Interviewer: The target is a DUF1232 domain-containing protein from Sphingobacteriaceae, possibly just one domain of it. Its site is a largely helical surface of aromatic and aliphatic side chains, with several basic residues and an adjoining loop.

The target sequence is: MKKMRWIRAFQLFEQFRNMSVSQKDFDRAEVKAAHLDEKASDFKLLIAMGRDTIAGRYKMNKWNLSVIVGTVVYVLSPLDAIPDVIPVLGWIDDLTIVGYAIGKLSAEMRKYKTFKEKTATSML

The starting design, a 63-residue minibinder, is: EDKEEKLEKMEDDLDKLVDLAEKYEKKIKKSGGKNEKDKAAFWALQGHFLITFIILPDFIQNQ

Predicted complex (target, then binder):
């Protein structure tokens, strides 16, 4: 990938990490979580983290929020179901993406569990 | 080796996603944001872009 393409890719990432995800989208993602078996409870925890962050009750860095947002949107909109949007990336299924997100955010998930015990951190 | 092949694949996939993102940005601007199907497709595209971009640094950091 050329240097100019990388600059453009970074610009798009900065733009897209501000994308909108609604509470209805998180509701839909929780329904999908039922199909993830052993990953279901961890994925539901990631969804809860996203809900509380968007609501302003919990604070996490933008990179970690982007992981949650991207994962939720990915699960809700698999490439095969999107009409004519993307003939790209058939190597990652929903279960693999969710597993990646869980592993990437394990430290944040521990911090979120502490937040649930105290609640004071997310008021900012 | 195997990492290099995956990196090339992911870079190619990201490059394709850049092209599609620019295409849909133009389509949405041209319609004034009124085409709901294009907006829904762009929303899905944004999510796939985020995940692909986030995964890629793990491979780049090993260079």
């Amino acid at each position: 990938m050329k240097k100019m393409r990388w600059i453009r890719a970074f610009q798009l990432f900065e733009q897209f990490r501000n994308m909108s995800v609604s509470q209805k989208d998180f509701d839909r993602a929780e329904v999908k979580a039922a199909h993830l078996d052993e990953k279901a409870s961890d994925f539901k925890l990631l969804i809860a983290m996203g809900r509380d962050t968007i609501a302003g009750r919990y604070k996490m860095n933008k990179w970690n929020l982007s992981v949650i947002v991207g994962t939720v949107v990915y699960v809700l909109s698999p490439l095969d179901a999107i009409p004519d949007v993307i003939p790209v990336l058939g190597w990652i299924d929903d279960l693999t993406i969710v597993g990646y997100a869980i592993g990437k955010l394990s430290a944040e998930m521990r911090k979120y569990k502490t937040f649930k015990e105290k609640t004071a951190t997310s008021m900012l | 080796e195997d990492k290099e092949e995956k990196l090339e694949k992911m870079e190619d996939d990201l490059d394709k996603l850049v092209d599609l993102a620019e295409k849909y940005e133009k389509k949405i601007k041209k319609s004034g944001g009124k085409n709901e199907k294009d907006k829904a497709a762009f929303w899905a595209l944004q999510g796939h872009f985020l995940i692909t971009f986030i995964i890629l640094p793990d491979f780049i950091q090993n260079q």

Designer: The binder meets that site with two helices. Nothing here is measured; the structures and all effects on binding are a model's predictions.

Interviewer: I'm thinking about E to D at position 22 and F to Y at position 42 for the binder. Worth it?

Designer: Not for binding; no real change is expected. On the first helix, the shorter D22 keeps the salt bridge to target R8 but no longer lies against it. On the second, Y42 keeps the contact with target F16 and adds a hydrogen bond to Q15. The starting design remains the parent, the best so far and the base for the next variant.

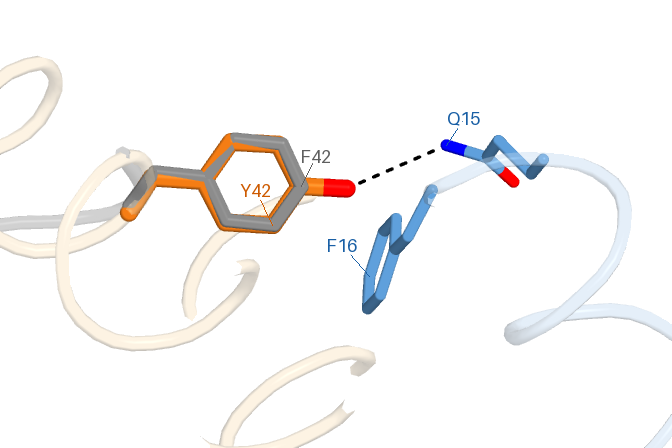
F to Y at position 42 beside target Q15 and F16, with the old side chain gray, the new one orange and target residues blue. The close-ups each come from a single predicted structure, whose polar contacts are dashed; the text goes by what most predictions agree on, which may be fewer bonds.

Interviewer: Tell me whether the variant with L to E at position 17 and I to Y at position 54 gains or loses affinity.

Designer: It loses predicted affinity, so the parent stays. Binder L17 only grazes target L89, while E17 meets P87. Y54 stays against target W63, S66 and V67 and hydrogen-bonds to S66, but loses isoleucine's contact with F13. Both mutations put polar groups near nonpolar surface, which may be the cost.

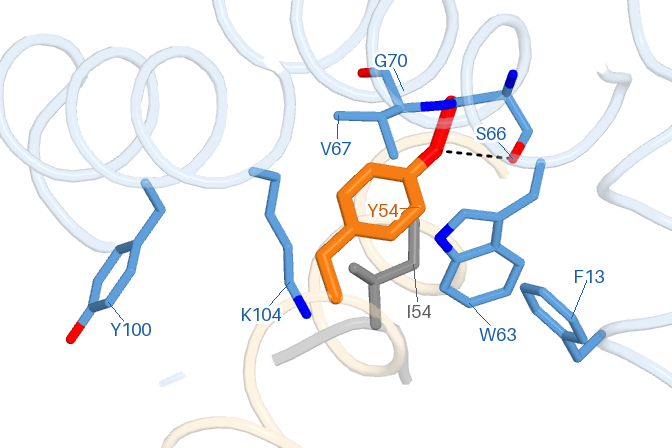
I to Y at position 54, with target F13, W63, S66 and V67.

Interviewer: How would V to I at position 18 and W to F at position 43 change the binder's engagement with the target?

Designer: They are predicted to strengthen it, and this variant becomes the parent. I18 keeps valine's contacts with target R5, A9 and L12 and also reaches R8. F43 holds on to target M19, V73 and L76, giving up tryptophan's contact with D25 and its hydrogen bond to the S20 backbone. A better nonpolar fit may explain the gain, though neither mutation can be credited alone.

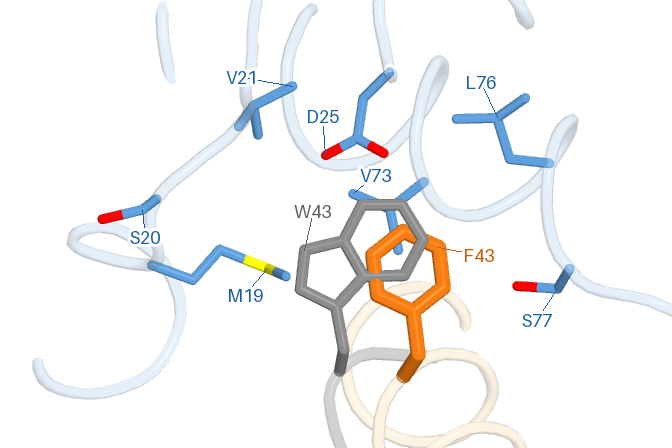
W to F at position 43, with target M19, S20, D25, V73 and L76.

Interviewer: Should H to R at position 48 with P to M at position 57 be considered a gain-of-binding variant?

Designer: Yes, a large gain is predicted, and both mutations join the parent. Where H48 rests against target Y74, R48 also hydrogen-bonds to it and reaches I82 in the loop. P57 has no lasting contact, whereas M57 lies against target W6 and W63. Binder F53 also picks up target W63, and binder Y24 meets target P83. Removing a proline may steady the second helix as well.

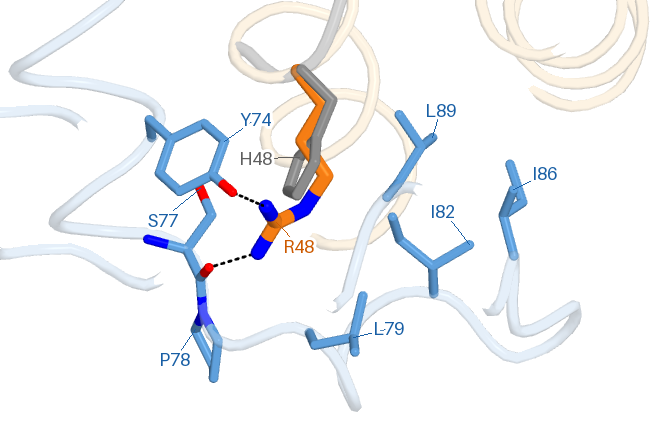
H to R at position 48, with target Y74, L79 and I82.

Interviewer: Is it worth making D to E at position 15 and A to L at position 21?

Designer: Probably not; binding is predicted to fall. E15 keeps the salt bridge to target R5 and touches M4, but the backbone hydrogen bond to R5 goes. L21 meets target F16, as alanine does. Elsewhere, binder E25 loses its bond to target Q15 and binder L50 loses target R17, so the larger side chains may shift the fit.

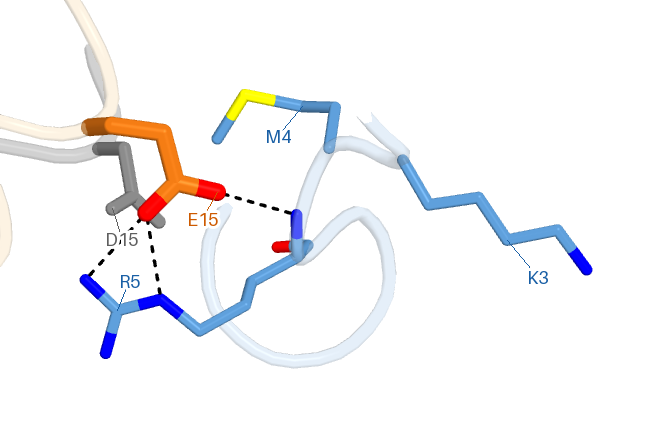
D to E at position 15, with target K3, M4 and R5.

Interviewer: Does affinity rise or fall if D to E at position 15 comes with M to P at position 57?

Designer: It falls sharply in the prediction. This time E15 keeps the backbone hydrogen bond to target R5 and touches M1, but loses the salt bridge. Proline gives up methionine's contacts with target W6 and W63. The steeper drop than in the previous variant suggests that M57 matters, although the comparison doesn't isolate it.

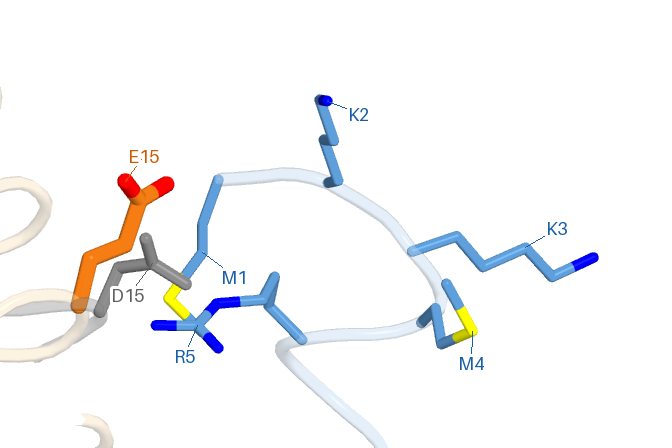
D to E at position 15, with target M1 through R5.

Interviewer: What would D to W at position 13 and A to I at position 21 do to engagement?

Designer: They leave predicted engagement about unchanged, so the parent stays. Position 13 trades target V88 for L89 and G90 along the loop, and I21 reaches target L12 as well as F16. Meanwhile, binder E25 and F53 lose target Q15 and W63, respectively. The gains and losses may simply cancel.

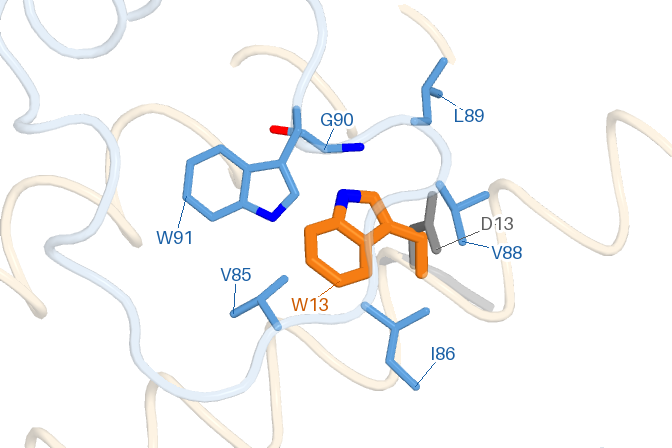
D to W at position 13, with target V88, L89 and G90.

Interviewer: Does E to R at position 25 with I to R at position 51 count as a gain of binding?

Designer: No, a large loss is predicted. R25 still hydrogen-bonds to target Q15. I51 sits against target G70, Y74 and I97, and arginine retains only I97. My inference is that a charge fits poorly in this nonpolar patch, though reversing the charge at position 25 could contribute.

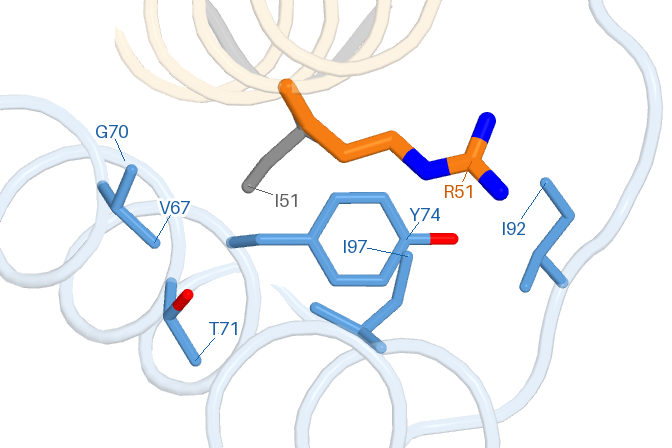
I to R at position 51, with target G70, Y74 and I97.

Interviewer: I'm considering I to L at position 51 and I to L at position 55. Worth it?

Designer: Not for binding, which is expected to stay level, so the parent keeps its isoleucines. L51 preserves the contacts with target G70, Y74 and I97 and adds T71, while L55 still leans on target Y100. Both positions seem to tolerate different branching when size and hydrophobicity are preserved.

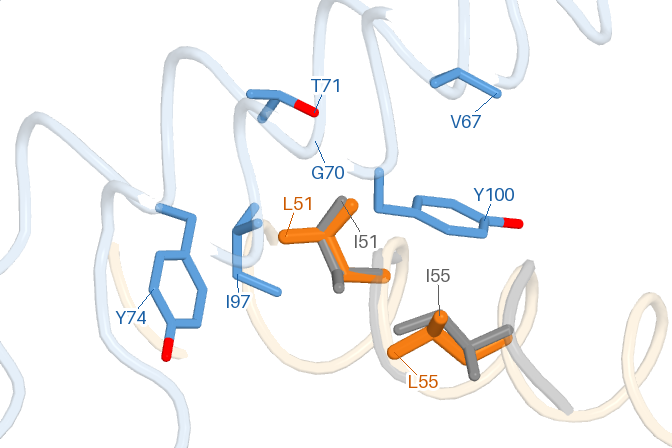
I to L at positions 51 and 55, with target G70, T71, Y74, I97 and Y100.

Interviewer: Tell me whether E to Y at position 25 with F to L at position 43 gains or loses affinity.

Designer: It is predicted to lose affinity. Y25 keeps the hydrogen bond to target Q15 and also rests against it. L43 retains target V73 and gains a backbone hydrogen bond to S77, but lets go of M19 and L76. Both tryptophan and phenylalanine span that patch, so an aromatic ring may suit it better.

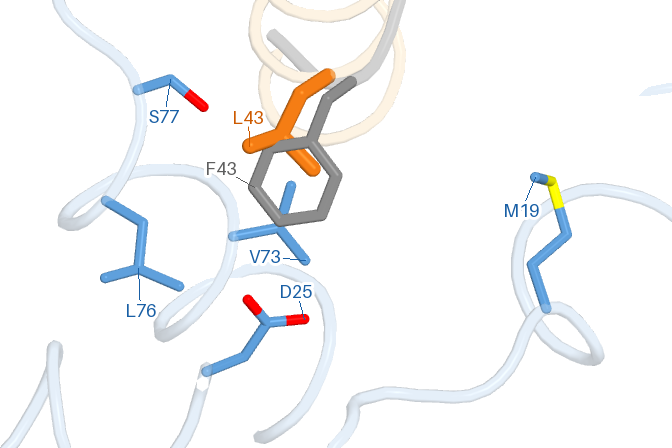
F to L at position 43, with target M19, V73, L76 and S77.

Interviewer: How would L to F at position 14 and I to E at position 18 change engagement?

Designer: They greatly weaken modelled engagement. F14 settles against target A9, which leucine only brushes. E18 keeps target L12 and forms a salt bridge with R8, but loses isoleucine's contacts with R5 and A9. Binder D19 also loses its salt bridge to target R5. The new charge pair seems a poor substitute for nonpolar packing, though F14 may share the blame.

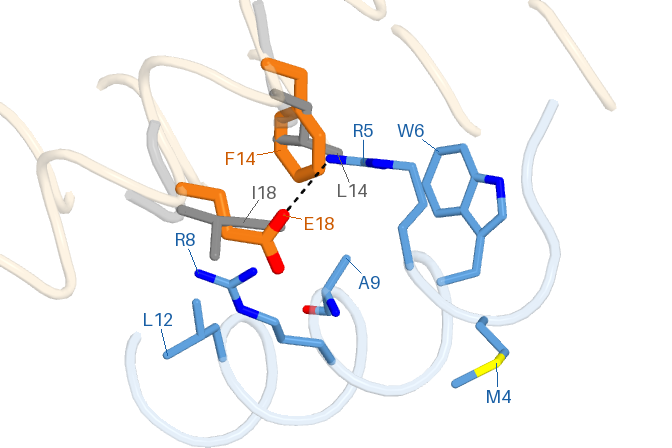
I to E at position 18 and L to F at position 14, with target R5, R8, A9 and L12.

Interviewer: Should L to T at position 20 with L to Q at position 50 be considered a gain-of-binding variant?

Designer: No, computed binding drops steeply. L20 lies against D84 and I86 in the target's loop, while T20 hardly reaches I86. Q50 keeps leucine's contacts with target F13, F16 and G70 but loses R17. Burying an amide beside those rings without a hydrogen-bond partner is probably costly, and the looser loop contact may add to that.

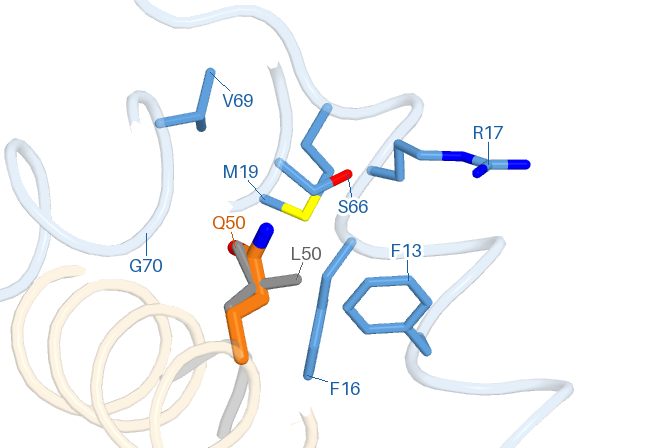
L to Q at position 50, with target F13, F16, R17 and G70.

Interviewer: What about L to R at position 50 and I to V at position 60? Worth it?

Designer: Probably not; binding is predicted to fall a long way. R50 stays against target F13, F16 and G70, trades R17 for V69, and hydrogen-bonds to S66 and the F16 backbone. V60 loses isoleucine's contact with target W6. The new bonds may not repay the cost of taking a charged group out of water.

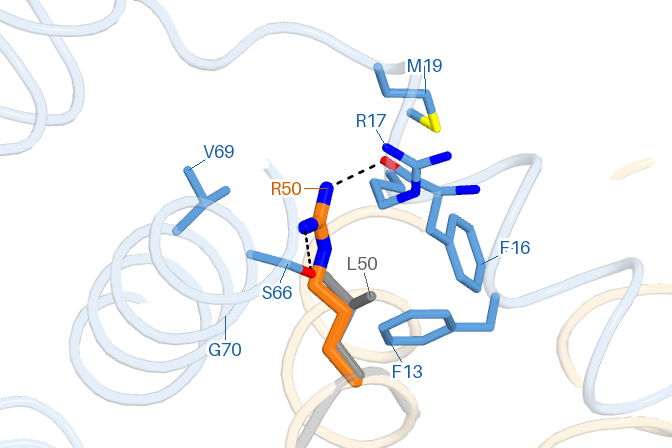
L to R at position 50, with target F13, F16, S66, V69 and G70.

Interviewer: Does the variant with D to N at position 19 and L to M at position 50 gain or lose affinity?

Designer: Neither; predicted affinity is about the same, and the parent stands. N19 replaces the salt bridge to target R5 with a hydrogen bond. M50 keeps all of leucine's partners and adds target S66 and V69, while binder I54 loses target S66. A flexible, nonpolar side chain appears acceptable here.

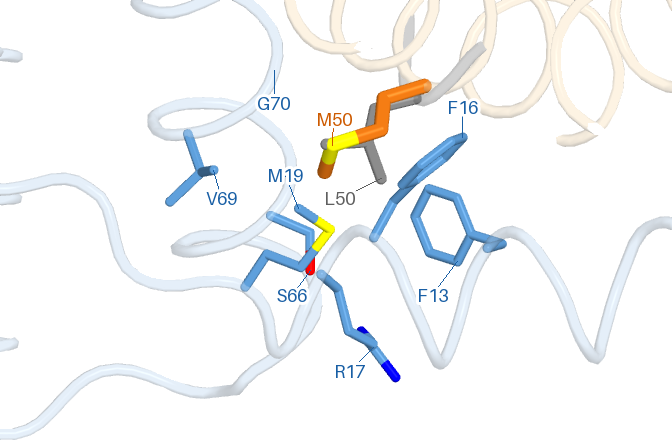
L to M at position 50, with target F13, F16, R17, S66 and V69.

Interviewer: How does engagement respond to L to M at position 17 and A to L at position 44?

Designer: It is predicted to weaken. M17 reaches target L89, where this parent's leucine has no stable contact. A44 sits against target I82, but L44 meets S77 instead, and binder Y24 and F43 lose target P83 and L76, respectively. Extra bulk at position 44 may disturb the fit against the loop.

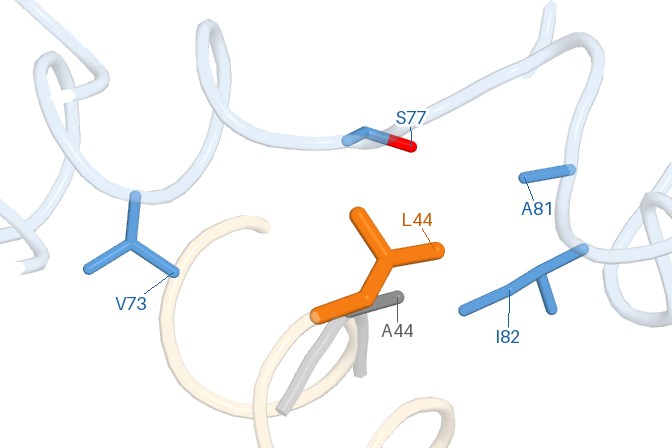
A to L at position 44, with target S77, A81 and I82.

Interviewer: Is D to E at position 19 with L to W at position 50 a gain-of-binding variant?

Designer: No, it is expected to bind much more weakly. E19 loses the salt bridge to target R5 and finds no steady partner. W50 touches the same target residues as methionine and hydrogen-bonds to the S66 backbone. The contacts alone don't explain so large a drop. The rigid ring may crowd the site, or losing the link to target R5 may matter.

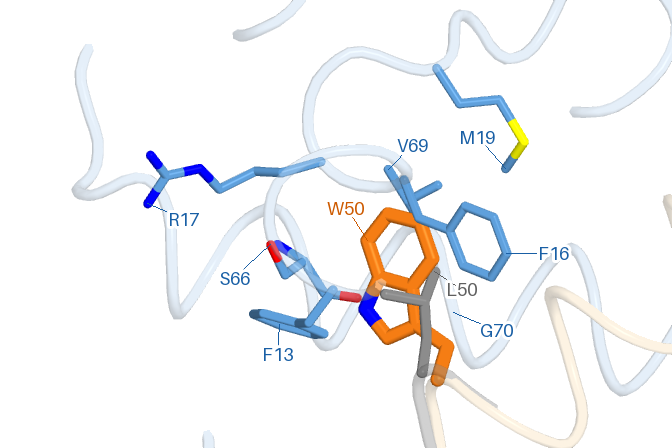
L to W at position 50, with target F13, F16, R17, S66 and V69.

Interviewer: I'm thinking about G to H at position 47 and D to Y at position 58. Worth it?

Designer: Probably not; a large fall in binding is predicted. G47 just skims target G70, V73 and Y74, whereas histidine presses against M19 and V73. Nearby, binder F43 and L50 lose target L76 and G70, respectively. Y58 lies against target G103 and K104, without aspartate's salt bridge to K104 or hydrogen bond to Y100. Crowding, lost polar pairing or both could be responsible.

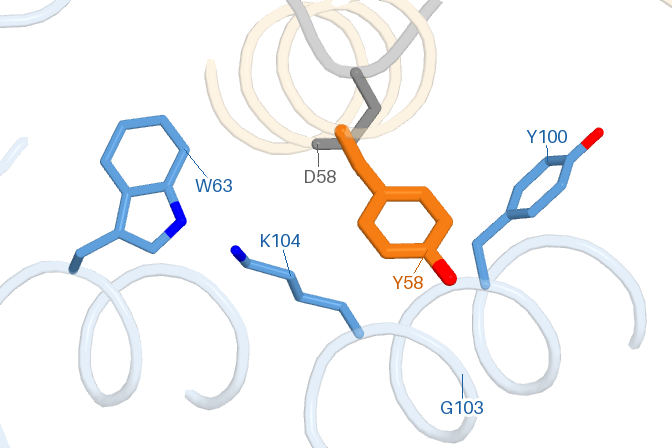
D to Y at position 58, with target Y100, G103 and K104.

Interviewer: Which design comes out best overall?

Designer: The parent carrying V to I at position 18, W to F at position 43, H to R at position 48 and P to M at position 57. It is predicted to bind far better than the start, and its interface is modelled with confidence.

Its sequence is: EDKEEKLEKMEDDLDKLIDLAEKYEKKIKKSGGKNEKDKAAFFALQGRFLITFIILMDFIQNQ

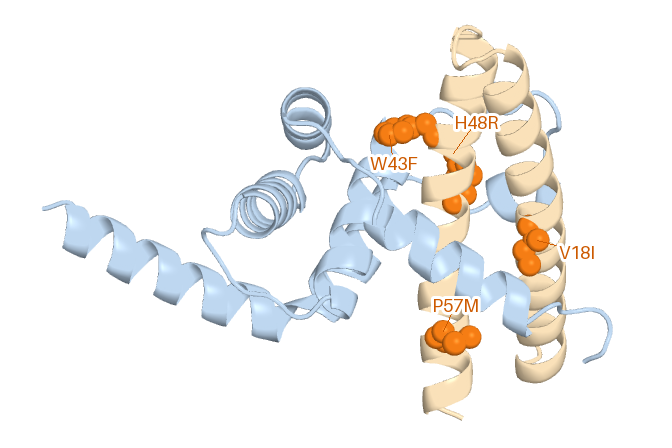
The whole final complex, with the target pale blue, the binder pale orange and the side chains that differ from the start as orange spheres.

Interviewer: So what does this target want from a binder?

Designer: The predictions favor a largely nonpolar face on the second helix. Binder F49, L50, F53 and I54 gather around target F13, and binder I51 covers target G70, Y74 and I97. Leucine or methionine suits position 50, and isoleucine or leucine suits 51 and 55. Around that core, the favored design has phenylalanine at 43 spanning target M19, V73 and L76, arginine at 48 bonding to Y74, methionine at 57 against W6 and W63, and aspartate at 58 pairing with Y100 and K104. On the first helix, it has isoleucine at 18 against target A9 and L12, leucine at 20 against the loop, and acidic residues facing target R5 and R8.

Because the mutations come in pairs, single-position lessons are inferences. With that caution, the predictions favor keeping positions 44 and 47 small, and avoiding charge at 18, 50 and 51, polar or bulky aromatic side chains at 50 and 54, and proline at 57.